The target is a Mut7-C RNAse domain-containing protein from a Deltaproteobacteria bacterium.

Target sequence: MARRFIVDSMLGKLAKWLRILGFDARCNRIFSIVQIAEWGREGFIVVTRNRRWGSQWPLVQLTPNDPMEQLRELVRFCGIGREEAAPLERCIQCNGELRQIPKEEARGAVPDFIYQTHALFHQCPGCGKIYWLGSHPGRIKERIRRELGWTF

Starting nanobody, numbered sequentially along its chain: QVQLQESGGGLVQAGGSLRLSCAVSGSISGIYRVGWYRQAPGKQREFVASIRSDGKTYYRDSVKGRFTISRDNAKNTVYLQMNSLKPEDTAVYYCNADPNGGSLFDDGDDYWGQGTQVTVSS

In silico complex, binder last:
Amino acid sequence: MARRFIVDSMLGKLAKWLRILGFDARCNRIFSIVQIAEWGREGFIVVTRNRRWGSQWPLVQLTPNDPMEQLRELVRFCGIGREEAAPLERCIQCNGELRQIPKEEARGAVPDFIYQTHALFHQCPGCGKIYWLGSHPGRIKERIRRELGWTF
Amino acid sequence: QVQLQESGGGLVQAGGSLRLSCAVSGSISGIYRVGWYRQAPGKQREFVASIRSDGKTYYRDSVKGRFTISRDNAKNTVYLQMNSLKPEDTAVYYCNADPNGGSLFDDGDDYWGQGTQVTVSS
Repeated sequence: MARRFIVDSMLGKLAKWLRILGFDARCNRIFSIVQIAEWGREGFIVVTRNRRWGSQWPLVQLTPNDPMEQLRELVRFCGIGREEAAPLERCIQCNGELRQIPKEEARGAVPDFIYQTHALFHQCPGCGKIYWLGSHPGRIKERIRRELGWTF
Repeated sequence: QVQLQESGGGLVQAGGSLRLSCAVSGSISGIYRVGWYRQAPGKQREFVASIRSDGKTYYRDSVKGRFTISRDNAKNTVYLQMNSLKPEDTAVYYCNADPNGGSLFDDGDDYWGQGTQVTVSS
């Protein structure tokens, strides 16, 4: 079972990172300890930088301002392994589950050079966004490898 | 870089109509997708509608049949025509531009406008 997160609405970039890695990551405001407990019973890990709520499970209190450092701290605290990550399974915009689509459905809907150089495309059925894995070495992949030890 | 300027929000009675505009800097034909999201007080931002560079449109179920997204390439503008408005449509509406599509792990973010308030009174 993939981990599921409630991410404090102030941590929107962290939520996007979690979705990139394939996790169910929902942005919410946190109003009370009772709400946190209810989310815990539903199987969510609750993530915030706010010190008001303490740090008792299922709440993870993060200290860094930088989203990649936030992700590193969360992954290490929860013991999340590379094998739990599943890129191309979650929509960055909608948090919905993506579905693989035939390459032909991406024609005209992605840049031509992407269509010509990629075989696998996924689409959010809710908002229609089409996704593919970046193929070139990039600052983001290198930072994930350096910070988490994960290769994609 | 892409800059977005929203307009067309306001106060309207239930059952009324508004048309939102999102002016996009540069050529809109080079932008993979432009869309509208909305956020009511105390709620998560939610998808409303989008239009892709190939002309395909997508809608949140609760607005299908009432809202229409369109684009005018000559004016570099995306429109959201909102008909049969309901009080639950009250929110700040944000334009979003995605110039690169969905390449995971590449640099670059989506672009967002500042938002325009839509208020639907009963």

All structures and outcomes here are computed predictions, not measurements.

Q: Can tyrosine in place of the nanobody's Ser50 and isoleucine in place of Asp54 (CDR2), with tyrosine in place of Asp109 (CDR3), be regarded as beneficial?

A: No, they are predicted to be highly detrimental. In the parent, the best design so far, Ser50 hydrogen-bonds to the backbone of target Cys127, Asp54 rests against target Gly108 and Ala109, and Asp109 has no lasting contact. The mutant cannot be placed reliably, so crowding at position 50 is only a guess.

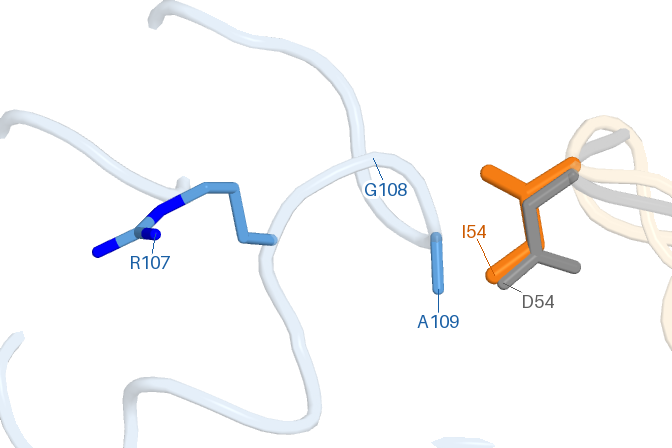
Isoleucine in place of Asp54, overlaid on the parent's pose near target Gly108 and Ala109, with the old side chain gray, the new orange and target residues blue. These views use one predicted model apiece and draw its polar contacts as dashes; the text goes by what most predictions agree on, which may be fewer bonds.

Q: Do lysine in place of Arg33 (CDR1) and aspartate in place of Gly102 (CDR3) make a weaker binder?

A: Yes, a weaker binder is predicted. Asp102 keeps the backbone hydrogen bonds to target Ile130 and Trp132 and adds a salt bridge to target Lys129. However, binder positions 32 and 33 both lose hydrogen bonds to the target's backbone, which may outweigh the new charge pair.

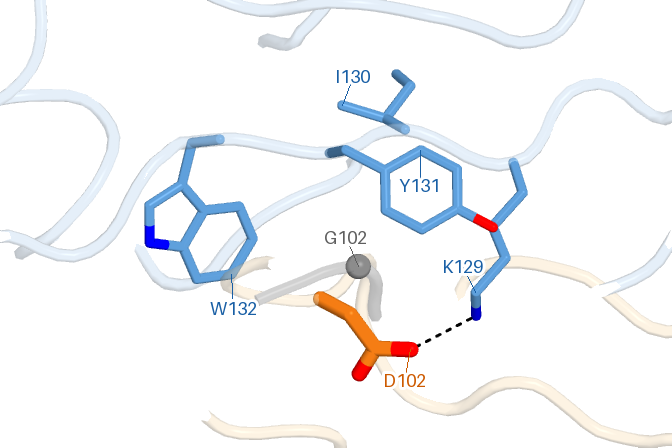
Aspartate in place of Gly102, beside target Lys129 through Trp132.

Q: In which direction do serine in place of Tyr32 (CDR1), threonine in place of Tyr58 (CDR2) and isoleucine in place of Ser103 (CDR3) push binding?

A: Sharply downward, by prediction. In the parent, Tyr32 covers target Ala109 and Val110, Tyr58 covers target Cys127 and Gly128, and Ser103 hydrogen-bonds to target Trp132. Removing both rings plausibly costs packing, though no dependable model of the complex emerges to show it.

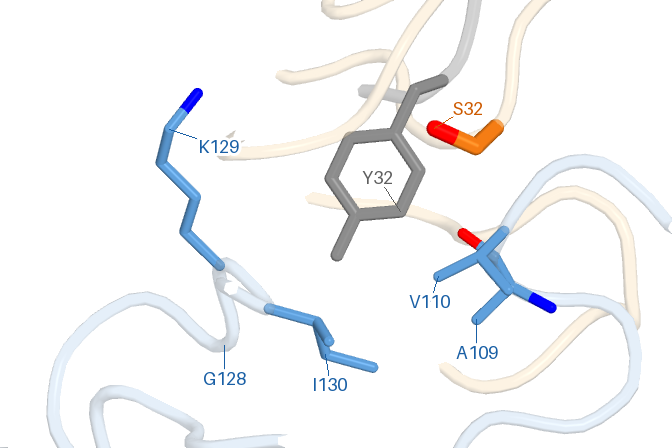
Serine in place of Tyr32, near target Ala109, Val110 and Ile130.

Q: Is the mutant with leucine in place of Tyr32, phenylalanine in place of Tyr58 and glutamate in place of Asp106 (CDR3) a gain, a loss or neutral?

A: A predicted gain, and it becomes the parent. Leu32 settles against the nonpolar Val110 and Pro111 of the target. Phe58 gives up a hydrogen bond to target Gln123 but lies across target Gly126 through Gly128, while Glu106 meets target Gly134. Nonpolar packing seems to compensate for the tyrosines' lost hydrogen bonds, although no single mutation can be credited.

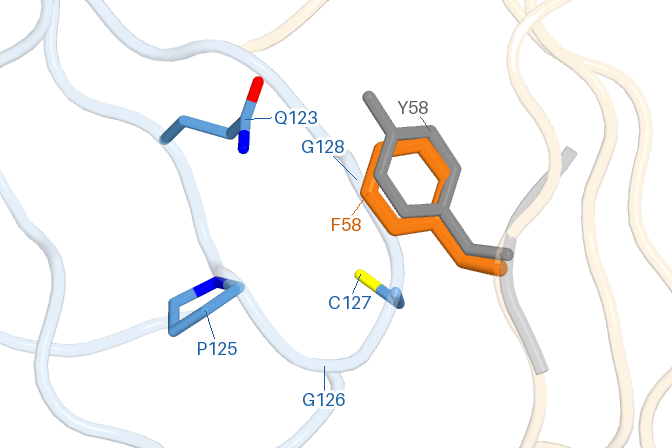
Phenylalanine in place of Tyr58, beside target Gln123 and Gly126 through Gly128.

Q: Phenylalanine in place of Gly102, tyrosine in place of Phe105 and phenylalanine in place of Asp107, all in CDR3, would impair recognition. True?

A: True, recognition is expected to suffer. The parent's Phe105 fills a hydrophobic pocket that includes target Ile20, Leu133, Ile140 and Phe152. Tyr105 lies elsewhere, by target His118 and His136, while Phe102 reaches part of the vacated surface and Phe107 bonds through its backbone to target Arg139. Either the added hydroxyl or competition from Phe102 could drive this rearrangement.

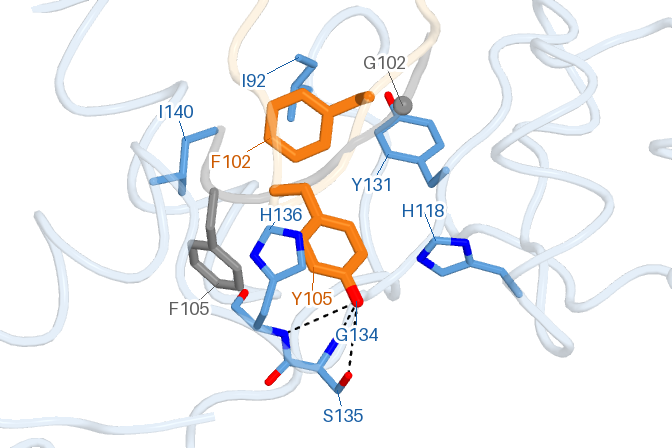
Tyrosine in place of Phe105 and phenylalanine in place of Gly102, near target Tyr131, His136 and Ile140, with the parent overlaid on the mutant's pose.

Q: What is the binding consequence of tyrosine in place of Leu32, with asparagine in place of Asp98 and aspartate in place of Gly101 in CDR3?

A: Reduced binding is predicted. Neutral Asn98 loses the salt bridge to target Lys129, and Asp101 forms one instead. Tyr32 still covers target Val110 and Pro111, but binder Leu104 loses a backbone bond to target Gly134. Where the acid sits may matter as much as its charge.

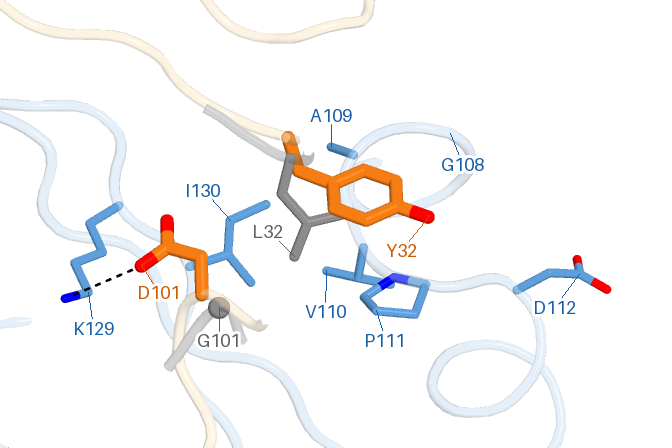
Tyrosine in place of Leu32 and aspartate in place of Gly101, near target Val110, Pro111 and Lys129.

Q: Can phenylalanine in place of Leu32 and isoleucine in place of Phe58 be considered helpful for engaging the target?

A: No, they are predicted to do considerable harm. Phe32 keeps target Val110 but loses Pro111, and Ile58 no longer reaches target Gly126. A branched side chain probably covers this glycine-rich stretch less well than a flat ring, though such modest changes hardly explain so large a drop.

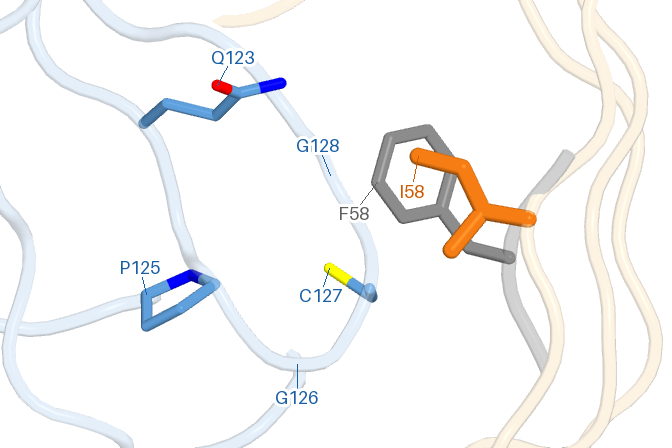
Isoleucine in place of Phe58, beside target Gly126 through Gly128.

Q: Might arginine in place of Leu32, valine in place of Gly101 and isoleucine in place of Gly102 weaken the binder?

A: Yes, it is modelled as weaker. Arg32 lies along target Ala109 through Pro111, Val101 finds nonpolar partners including target Ile114, and Ile102 meets target Lys129 and Tyr131. Binder Glu106 leaves target Gly134, but contacts are mostly gained and do not explain the result.

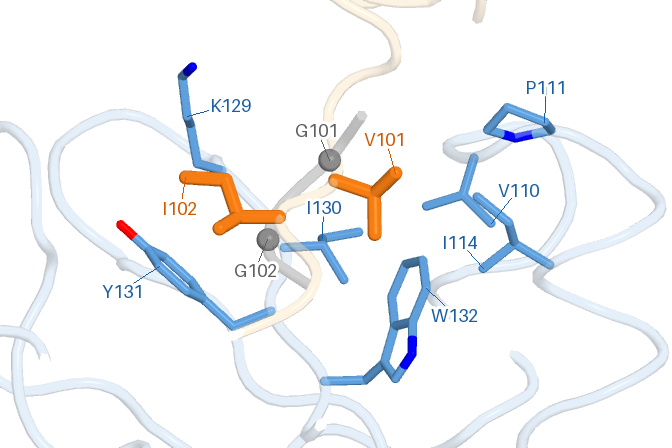
Isoleucine in place of Gly102 and valine in place of Gly101, near target Ile114 and Lys129 through Trp132.

Q: Which way does binding move with tyrosine in place of Gly102, valine in place of Ser103 and tryptophan in place of Asp110, all in CDR3?

A: Steeply downward, in the prediction. Trp110 touches target Gln93 but forfeits aspartate's hydrogen bond to it and the salt bridge to target Lys129. Positions 102 and 103 both lose hydrogen bonds to target Trp132. Tyr102 also takes over target Ile92 and Tyr131 from binder Leu104, suggesting competition for one surface.

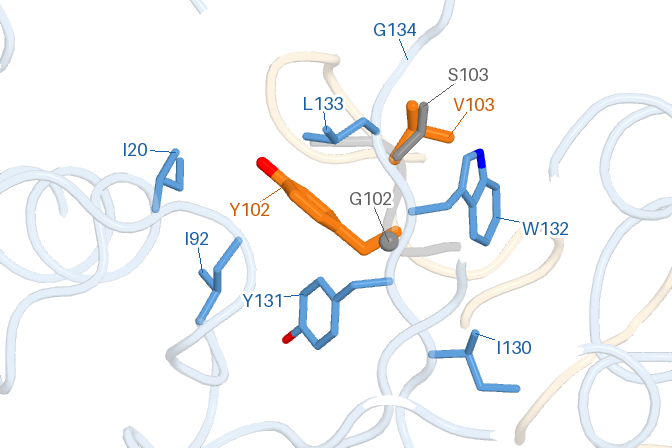
Tyrosine in place of Gly102 and valine in place of Ser103, near target Ile92, Tyr131 and Trp132.

Q: Gain, loss or neutral: which describes lysine in place of Arg33, proline in place of Glu106 and asparagine in place of Asp107?

A: A large predicted loss. The parent's Arg33 hydrogen-bonds to target Gln93, Glu106 rests on target Gly134, and Asp107 only grazes the target. Proline might distort the loop beside Phe105, but the mutant's placement is too uncertain to tell.

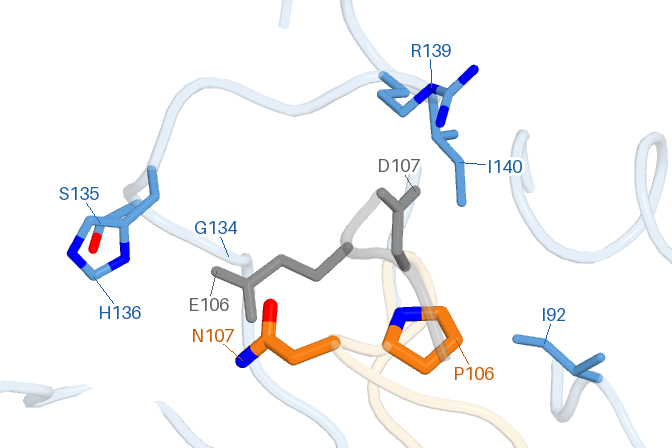
Proline in place of Glu106 and asparagine in place of Asp107, overlaid on the parent's pose near target Gly134 and Arg139.

Q: Tyrosine in place of Ser53 and glutamate in place of Asp54, both in CDR2, would impair recognition. Is that so?

A: It is; poorer recognition is predicted. Ser53 hydrogen-bonds to the backbone of target Gly108, whereas Tyr53 finds no stable partner, and Glu54 stays as peripheral as the aspartate. The bulkier pair may simply fit this edge less well.

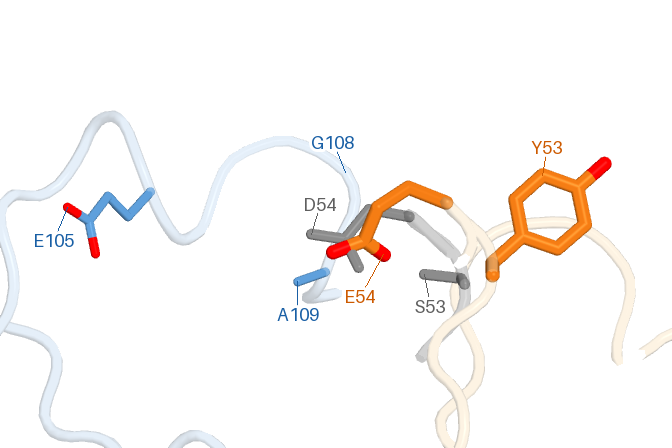
Glutamate in place of Asp54 and tyrosine in place of Ser53, near target Glu105, Gly108 and Ala109.

Q: How would you summarise the effect of glycine in place of both Asn100 and Ser103 in CDR3?

A: Enhanced binding is predicted, and this mutant becomes the parent. Asn100 offers little contact to lose, but removing Ser103 sacrifices a hydrogen bond to target Trp132. Binder Leu32 gains target Ala109, which explains little. Perhaps the glycines let the loop lie against the target with less strain.

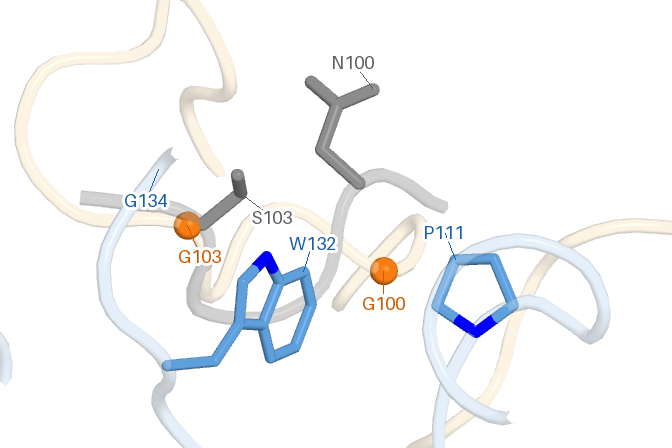
Glycine in place of Ser103 and Asn100, near target Pro111, Trp132 and Gly134.

Q: Are valine in place of Phe58, aspartate in place of neighbouring Tyr59 and serine in place of Asp98 beneficial?

A: No, they are expected to be detrimental. Val58 keeps target Cys127 but loses Gly128, Asp59 makes no lasting contact, and Ser98 cannot form the salt bridge to target Lys129. Binder Ser50 also loses its hydrogen bond. The missing ring and the missing salt bridge are both plausible causes.

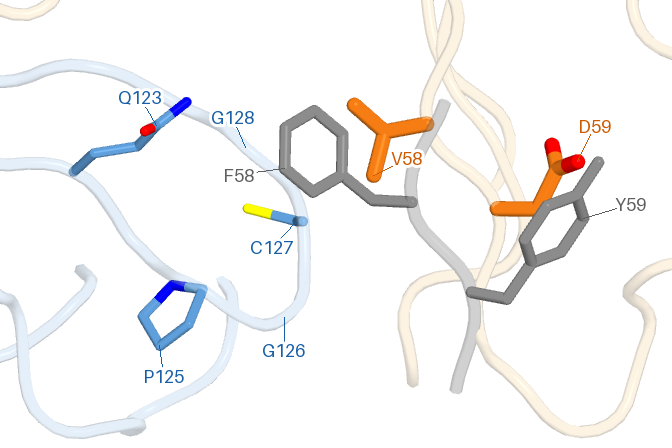
Valine in place of Phe58 and aspartate in place of Tyr59, beside target Gly126 through Gly128.

Q: Would tryptophan in place of Arg33, valine in place of Gly102 and tyrosine in place of Asp107 give a weaker binder?

A: Yes, far weaker by prediction. Trp33 removes a positive charge near target Lys129, and Val102 pairs with the target's backbone, both seemingly helpful. Yet Tyr107 leaves target Ile140, and binder Leu32, Gln44 and Ser53 shed contacts, so the added bulk may disturb the wider fit.

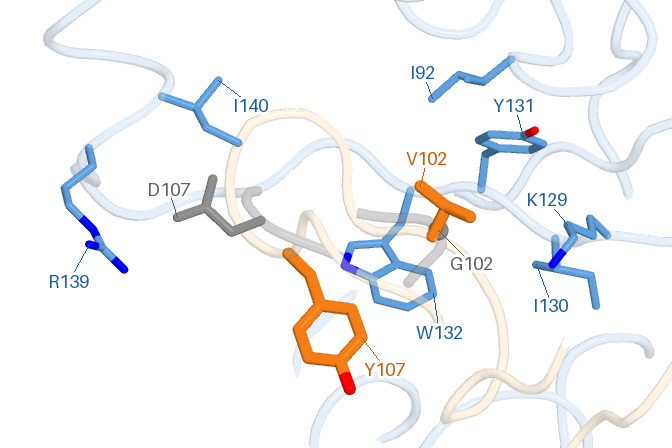
Valine in place of Gly102 and tyrosine in place of Asp107, near target Tyr131, Arg139 and Ile140.

Q: In which direction do glycine in place of Ser53, with isoleucine in place of Leu104 and lysine in place of Asp109 in CDR3, push binding?

A: Upward, by prediction, and these mutations are kept. Ile104 trades target Pro87 and a backbone bond to target Gly134 for the target's hydrophobic Ile20 and Leu133. Gly53 gives up serine's hydrogen bond, but adjacent Arg52 gains bonds to target Gln123 and the backbone of target Glu105. Lys109 has no steady partner. Better nonpolar packing and a freer CDR2 may both contribute.

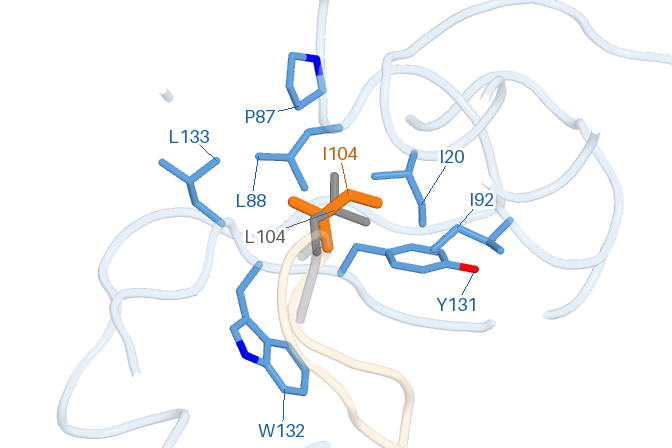
Isoleucine in place of Leu104, among target Ile20, Leu88, Ile92, Tyr131 and Leu133.

Q: Which design is best overall?

A: This last mutant, predicted to bind far better than the starting nanobody, with a confidently modelled interface. It carries Leu32, Gly53, Phe58, Gly100, Gly103, Ile104, Glu106 and Lys109.

Final sequence: QVQLQESGGGLVQAGGSLRLSCAVSGSISGILRVGWYRQAPGKQREFVASIRGDGKTFYRDSVKGRFTISRDNAKNTVYLQMNSLKPEDTAVYYCNADPGGGGIFEDGKDYWGQGTQVTVSS

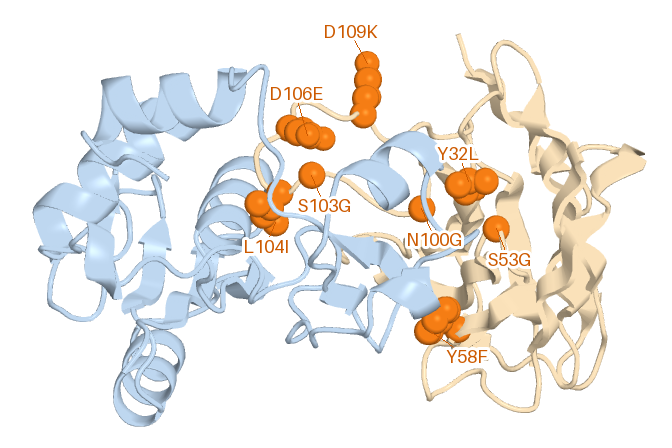
The final complex, with the target pale blue, the binder pale orange and side chains that differ from the start as orange spheres.

Q: What does this target want from a binder?

A: The predictions favor a glycine-rich CDR3 whose Gly100 and Gly102 pair with the target's backbone at Ile130 and Trp132, followed by hydrophobic Ile104 and Phe105 filling the pocket around target Ile20 and Leu133. They also favor aspartates at binder positions 98 and 110 for target Lys129, leucine at 32 against target Val110 and Pro111, a flat ring at 58 over target Gly126 through Gly128, and small residues at 50 and 53.

They disfavor any side chain at binder position 102, beta-branched residues at 58, tyrosine at 105 and removal of either acid serving target Lys129. Every mutant combines several mutations, so each of these preferences remains an inference.